# Designing a minibinder against dual specificity phosphatase 29

The target is the tyrosine-protein phosphatase domain of dual specificity phosphatase 29 from Callorhinchus milii. The site spans two helices and nearby loops, where hydrophobic side chains lie among charged and polar ones.

Target sequence: HVNEVWPGIYIGDETARDKATLQRLKITHILNSAHGKFNINTGANYYKDMLIHYYGIEAFDSPDFNLSVFFYSAAKFIRAGLNTPKLLVHCAMGRSRSATLVLAYLMIYKNMTVVDAIQEVIQRRCILPNRGFLKQLRTLDIQLAI

Starting binder, 91 residues: QKPFTDTETDLIIRQLFAVLLGDKEEIEKIPESDQKYLLKALAIFAKRAGLNDIAKKVGGATKEEAAAAFKKVPKKELIAHIFDVYFPANN

The predicted pose of the binder on its target:
């Protein structure tokens, strides 16, 4: 299941790796936040027959996983994808890992507070970042307010 | 007051996000056996957030009535209360 949560930005679950769906939506950039052999095993080779810019992050949906180390690199990738306007950010469920990275992008590049970013995204997709990711977003929110 | 456990935090956050989404299915999934525990925790959350009218209504409510009460809070305010209560600025 895939939803457009901001102009040109889609969030999806694992079904979003379906190539027919990617072609129908004209996706040019994919951030797989559940990258890995024992997770959502895609990558540049899986997409080699398509013209897709791929960024894989091997993140786990656990409050103890430090996703915040990827906030800025993911946000830069998402920003670059908007110049070629169709970007998918996905994980297994499309509710926590991928949602958190899109929220961070909105905070960093669209000058939103964490509250504003959640309000914007939750109107378009059922998201539920885990408590650890919410804490990491709060830390980012405080840093950006300086 | 007693801090929330991680499990209580996860449960309450899930329910408040369900309210923000208007997701009746997520609210319906709560077992009736957990309802009293959830309602007590929501009342404490509401009191700490300064939502005193909601805190009073939740005592003696069903889970559906509690969800309806929180739905009356503007979404932006409810999101802010979640962060203020559970993820306060540096302690």
């Amino acid at each position: 299941h895939v939803n457009e949560v901001w102009p040109g930005i889609y969030i999806g679950d694992e079904t979003a790796r379906d190539k027919a769906t990617l072609q129908r939506l004209k996706i040019t950039h994919i951030l797989n936040s559940a990258h890995g052999k024992f997770n959502i095993n895609t990558g540049a080779n899986y997409y080699k027959d398509m013209l897709i810019h791929y960024y894989g992050i091997e993140a786990f949906d656990s409050p103890d996983f430090n996703l915040s180390v990827f906030f800025y690199s993911a946000a830069k990738f998402i920003r670059a994808g908007l110049n070629t306007p169709k970007l998918l950010v996905h994980c297994a469920m499309g509710r926590s890992r991928s949602a958190t990275l899109v929220l961070a992008y909105l905070m960093i590049y669209k000058n939103m507070t964490v509250v504003d970013a959640i309000q914007e995204v939750i109107q378009r997709r059922c998201i539920l970042p885990n408590r650890g990711f919410l804490k990491q977003l709060r830390t980012l929110d405080i840093q950006l307010a300086i | 007051q007693k801090p929330f456990t991680d499990t209580e935090t996860d449960l309450i956050i899930r329910q408040l996000f369900a309210v923000l989404l208007g997701d009746k299915e997520e609210i319906e999934k709560i077992p009736e056996s957990d309802q009293k525990y959830l309602l007590k925790a929501l009342a404490i959350f509401a009191k700490r957030a300064g939502l005193n009218d909601i805190a009073k209504k939740v005592g003696g409510a069903t889970k559906e009535e509690a969800a309806a009460a929180f739905k009356k809070v503007p979404k932006k305010e409810l999101i802010a209360h979640i962060f203020d209560v559970y993820f306060p600025a540096n302690n």

All structures and outcomes here are computed, and none has been confirmed by experiment. Each variant makes one or more swaps in the parent sequence, meaning the best binder so far, and is compared with it.

## Helix 1, helix 6 and the binder's tail

What happens on changing arginine 14 to tryptophan, phenylalanine 83 to tryptophan, phenylalanine 87 to isoleucine and proline 88 to tyrosine?

Prediction: The variant ranks far worse and is dropped. In the parent sequence, Arg14 in helix 1 meets target Leu128, while Phe83 in helix 6 and Phe87 in the tail both rest against target Leu134 and Arg138. The variant cannot be placed reliably on the target, so no single swap can be blamed.

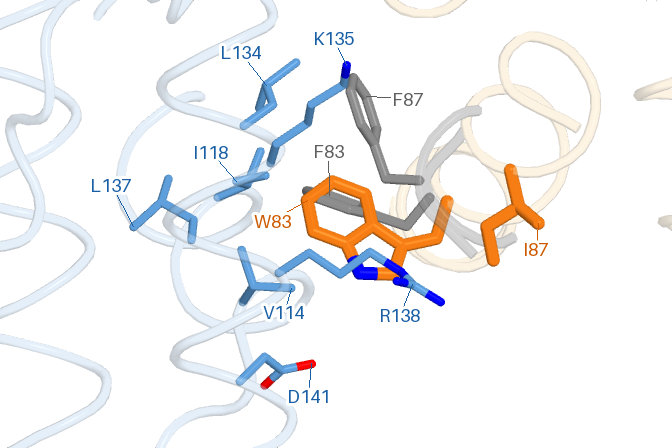
Phenylalanine 83 to tryptophan and phenylalanine 87 to isoleucine, with old side chains gray, new ones orange, and target residues including Leu134 and Arg138 blue. Only one of the repeated predictions is pictured each time, with dashes for its possible hydrogen bonds; the text follows the consensus of the predictions, so the two can differ.

How does the binder fare with phenylalanine 17 to leucine, leucine 21 to phenylalanine, isoleucine 79 to leucine and alanine 89 to tyrosine?

Prediction: It probably ranks worse, so the parent sequence stays. Binder Leu17 keeps target Ile122 and Leu128 but loses the ring's reach to Ile118, Ile127, Pro129 and Leu134. Binder Phe21 loses target Cys126, Leu79 preserves the old contacts, and Tyr89 adds a hydrogen bond to target Arg138. Thinner packing along helix 1 may outweigh that gain.

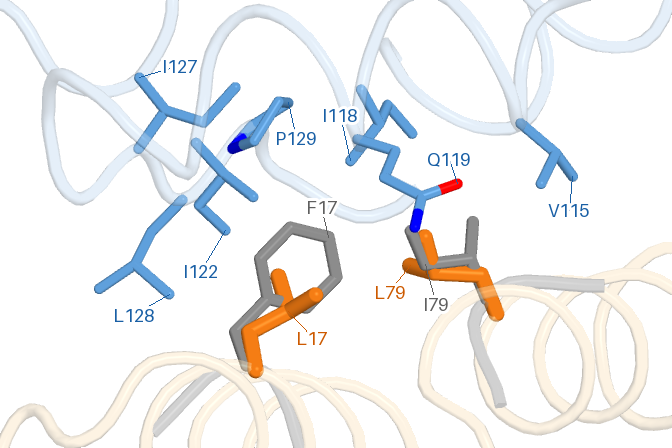
Phenylalanine 17 to leucine and isoleucine 79 to leucine, with target Val115, Ile118, Ile122 and Leu128.

What comes of lysine 76 to glutamine, aspartate 84 to glutamate, alanine 89 to aspartate and asparagine 90 to leucine?

Prediction: Affinity is expected to stay about the same, and the swaps are not kept. Binder position 76 trades its salt bridge with target Asp116 for a hydrogen bond. In the tail, Phe87 lets go of target Arg138 and position 89 leaves target Ile142, but Leu90 picks up both, which may compensate.

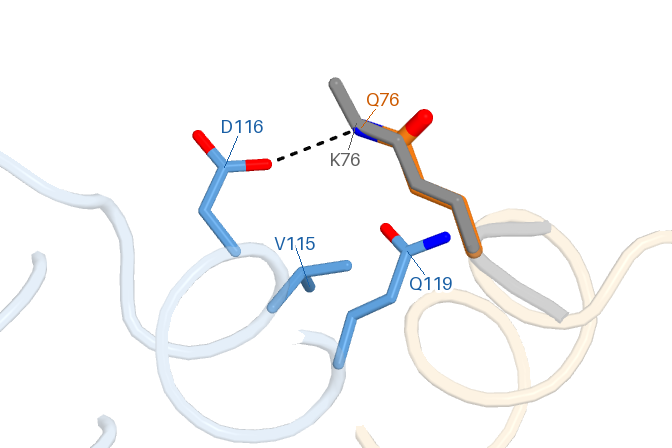
Lysine 76 to glutamine, beside target Val115, Asp116 and Gln119.

What follows from aspartate 6 to glutamate, alanine 80 to glutamine, phenylalanine 83 to leucine and aspartate 84 to lysine?

Prediction: This variant is predicted to bind worse and is set aside. Binder Glu6 preserves the salt bridge to target Arg131, and Gln80 settles against target Val115. Where Phe83 spans target Val114, Ile118, Leu134 and Arg138, the smaller leucine reaches only Val114. Losing the ring is a plausible cause, though it is not tested alone.

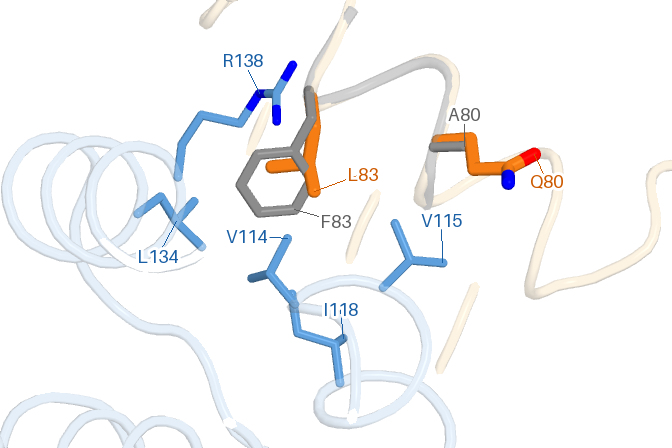
Phenylalanine 83 to leucine and alanine 80 to glutamine, with target Val114, Val115, Ile118 and Leu134.

## Along helix 1 and its neighbors

What does arginine 14 to leucine do by itself?

Prediction: The design ranks about the same, and the parent sequence stands. Either side chain lies against target Leu128, suggesting that this contact relies on arginine's hydrocarbon stem more than its charge.

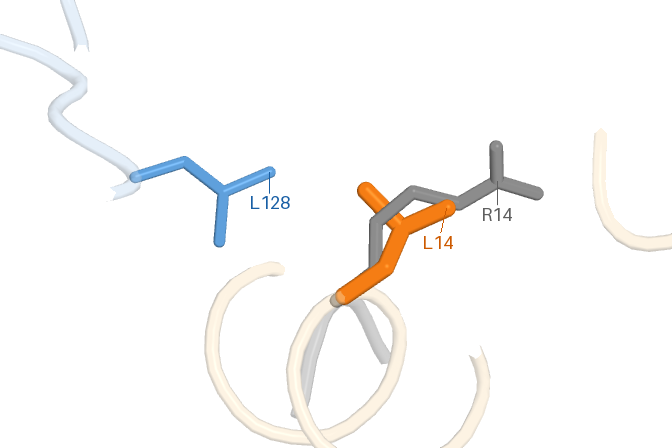
Arginine 14 to leucine, next to target Leu128.

What is the effect of threonine 9 to lysine?

Prediction: This swap is expected to reduce affinity sharply and is rejected. Binder Thr9 sits against target Arg131, whereas lysine only grazes it. Binder Asp6 also loses its salt bridge to that arginine, and Ile13 and Arg14 lose their hydrophobic contacts. A long, positive side chain beside a positive target residue may unsettle the helix's fit.

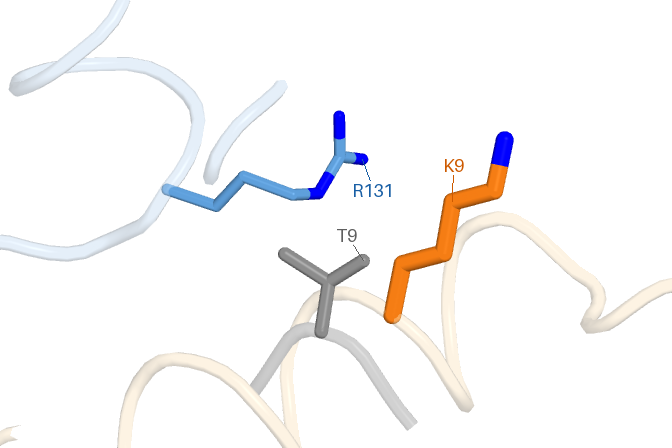
Threonine 9 to lysine, next to target Arg131.

How do isoleucine 12 to leucine, leucine 20 to methionine, glycine 59 to serine and alanine 80 to serine act together?

Prediction: The result is expected to be a weaker binder and is not carried forward. Binder Met20 loses leucine's contact with target Ile122, and Phe17 slips away from target Ile118 and Ile127. Binder Ser80 meets target Val115, while positions 12 and 59 stay off the interface. Looser hydrophobic packing could explain the decline.

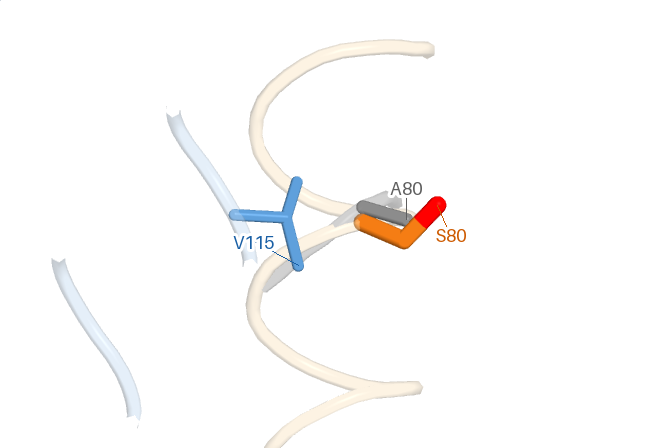
Alanine 80 to serine, beside target Val115.

What about aspartate 6 to serine?

Prediction: It probably ranks worse, so aspartate stays. The acid forms a salt bridge with target Arg131, which serine hardly reaches, and binder Thr9 loses its hold on the same residue. Serine may be too short to secure this end of the helix.

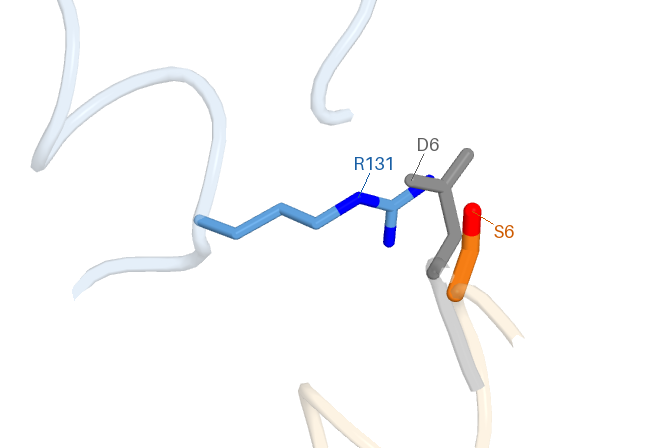
Aspartate 6 to serine, beside target Arg131.

What results from threonine 7 to aspartate, leucine 21 to glycine, aspartate 23 to asparagine and alanine 61 to serine?

Prediction: The variant is predicted to bind better and becomes the parent sequence. Binder Leu21 presses on target Ile122 and Cys126, while glycine only brushes them. In the following loop, Asn23 now rests on target Cys126, and positions 7 and 61 make no lasting contact. Less bulk at the end of helix 1 may let the loop settle, but the four swaps share the credit.

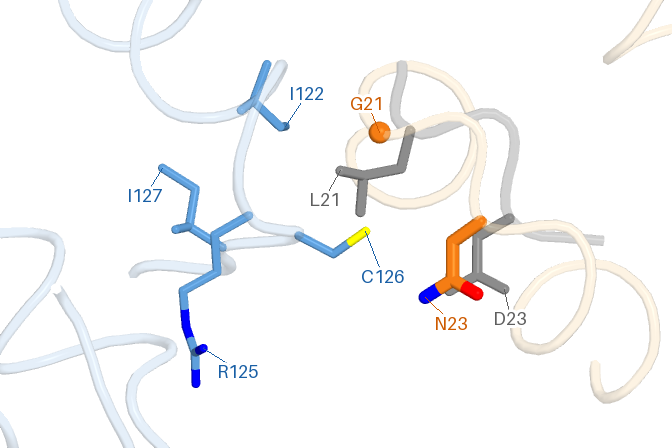
Leucine 21 to glycine and aspartate 23 to asparagine, with target Ile122 and Cys126.

Where do isoleucine 13 to valine, phenylalanine 17 to isoleucine, lysine 75 to glutamine and phenylalanine 87 to aspartate lead?

Prediction: Binding is expected to be about the same, and the parent sequence is retained. Binder Ile17 holds only target Leu128, and Asp87 gives up the ring's contacts with target Arg131, Leu134 and Lys135. Binder Gln75 gains a hydrogen bond to target Gln119, and Glu26 a salt bridge to target Arg95. The contacts do not fully explain why so much lost packing costs so little.

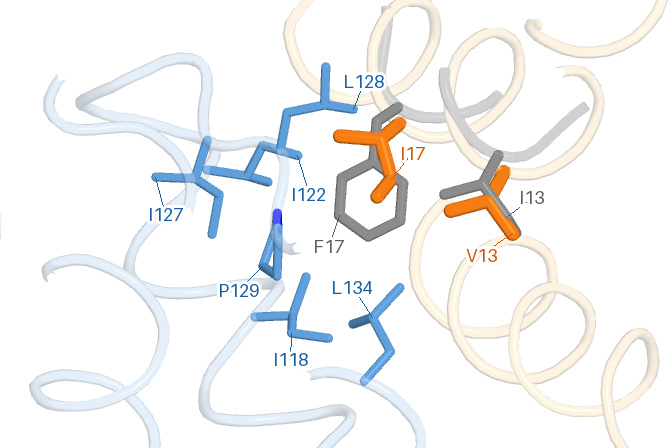
Phenylalanine 17 to isoleucine and isoleucine 13 to valine, with target Ile118, Ile122, Leu128 and Leu134.

How does aspartate 6 to asparagine fare?

Prediction: The swap is expected to enhance affinity and joins the parent sequence. Binder Asn6 still lies against target Arg131, with a hydrogen bond replacing the salt bridge. A neutral amide may be easier to strip of water, or may avoid repulsion from the binder's nearby Asp7 and Asp10.

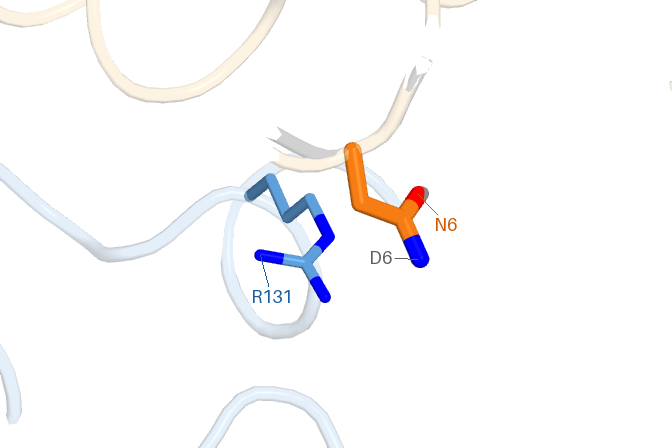
Aspartate 6 to asparagine, beside target Arg131.

## The rim of the interface

What happens with isoleucine 13 to leucine, asparagine 23 to tryptophan, aspartate 84 to tryptophan and alanine 89 to glutamate?

Prediction: The variant ranks about level with the parent sequence and is not adopted. Binder Trp23 spreads over target Arg124, Arg125 and Cys126 and hydrogen bonds to the Ile122 backbone, while binder Leu13 meets target Arg131 and Leu134. However, position 84 loses a salt bridge to target Arg138, and binder Phe17 and Leu20 leave target Ile122. Gains and losses seem to cancel.

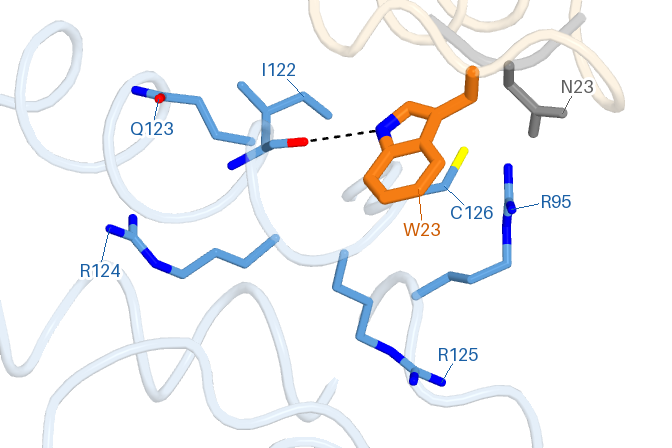
Asparagine 23 to tryptophan, with target Ile122, Arg124, Arg125 and Cys126.

What do glutamate 25 to lysine, lysine 57 to glutamate, lysine 75 to threonine and alanine 80 to serine bring?

Prediction: This is expected to be a stronger binder, and all four swaps carry forward. Their own contacts do not explain why: positions 25 and 57 stay off the target, and 75 and 80 still only skim target Gln119 and Val115. The benefit may be indirect, since binder Glu26 gains a salt bridge to target Arg95, Ile13 reaches target Arg131, and Lys76 reaches target Gln119.

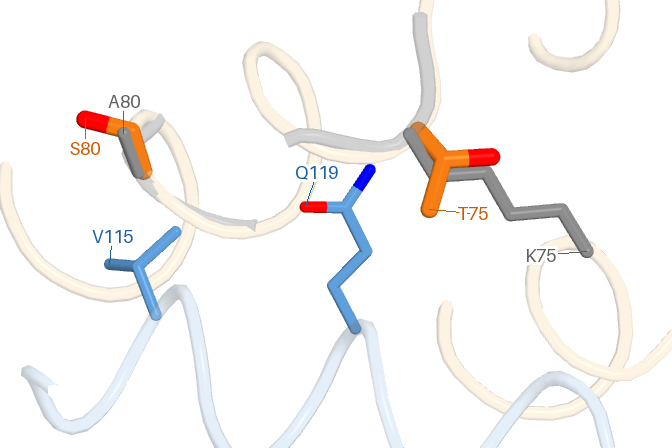
Alanine 80 to serine and lysine 75 to threonine, with target Val115 and Gln119.

What does glycine 21 to valine do?

Prediction: The design is predicted to bind worse, so glycine remains. Valine adds contact with target Ile122 and Cys126, but binder Asn23 loses Cys126 and binder Lys76 loses target Val115. As with leucine and phenylalanine earlier, bulk here may hinder the fit of other residues.

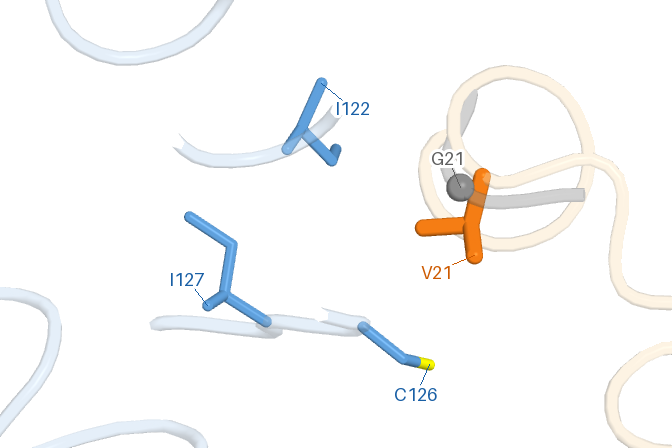
Glycine 21 to valine, with target Ile122, Cys126 and Ile127.

What comes of asparagine 6 to aspartate, isoleucine 12 to leucine, isoleucine 30 to leucine and alanine 89 to aspartate?

Prediction: Together they are expected to reduce affinity, and none is kept. Binder Asp6 and Asp89 form salt bridges with target Arg131 and Arg138 respectively, while positions 12 and 30 lie away from the target. Undoing the favorable asparagine likely contributes, so extra salt bridges need not mean a better design.

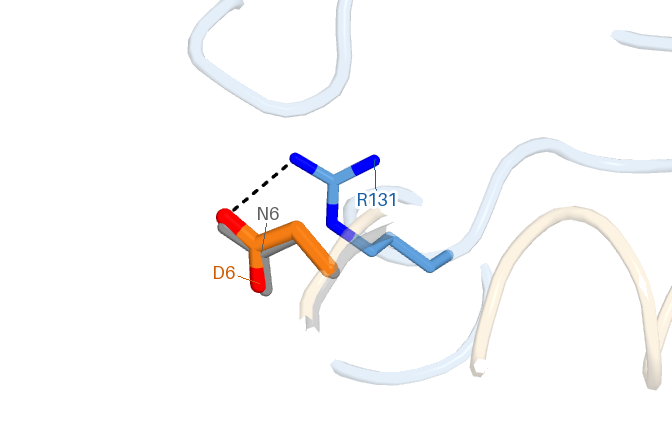
Asparagine 6 to aspartate, beside target Arg131.

How does the binder respond to arginine 14 to leucine, asparagine 23 to aspartate, glycine 60 to serine and serine 80 to alanine?

Prediction: It is predicted to bind about as well, leaving the parent sequence in place. Binder Asp23 keeps target Cys126, Leu14 eases off target Leu128, and Glu26 loses its bridge to target Arg95. Contacts at positions 60 and 80 are unchanged. This suggests that neither Asn23 nor Ser80 is essential to the earlier gains.

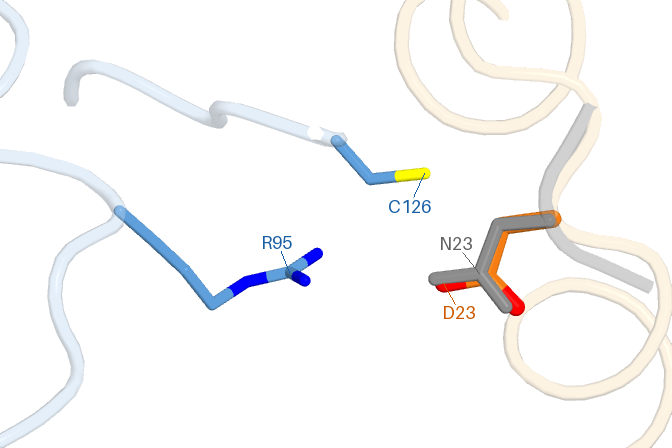
Asparagine 23 to aspartate, with target Arg95 and Cys126.

## The whole interface

The best design ranks far better than the start, and its interface is predicted with confidence. It carries Asn6, Asp7, Gly21, Asn23, Lys25, Glu57, Ser61, Thr75 and Ser80.

Final binder: QKPFTNDETDLIIRQLFAVLGGNKKEIEKIPESDQKYLLKALAIFAKRAGLNDIAKEVGGSTKEEAAAAFKKVPTKELISHIFDVYFPANN

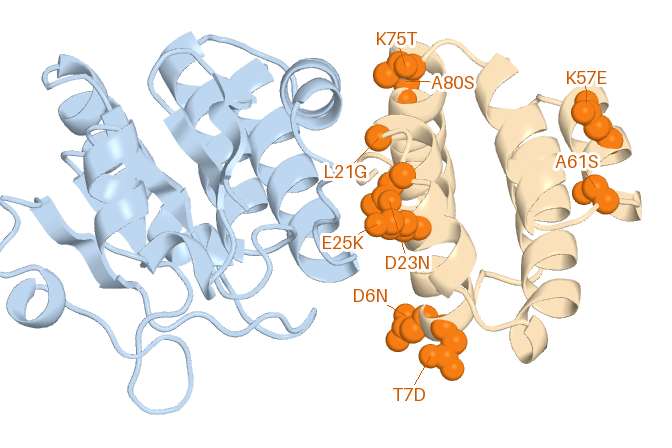
The final complex, with the target pale blue, the binder pale orange and side chains that differ from the start as orange spheres.

The predictions favor a binder that surrounds target Arg131 with a neutral amide at position 6, threonine at 9 and an acid at 10, though that acid is never varied. Binder Ile13, Phe17, Leu20, Ile79, Phe83 and Phe87 cover the hydrophobic surface around target Ile118, Ile122, Leu128 and Leu134. Combined swaps point toward keeping phenylalanine at 83 and leucine at 20, while the rings at 17 and 87 appear replaceable in at least one setting.

At the rim, the predictions favor glycine at binder position 21, near target Cys126. They tolerate leucine at 14, asparagine or aspartate at 23, and either lysine or glutamine at 76 opposite target Asp116. The binder features they disfavor are lysine at 9, bulk at 21, probably serine at 6, and replacing Arg14, Phe83, Phe87 and Pro88 all at once with tryptophans, isoleucine and tyrosine.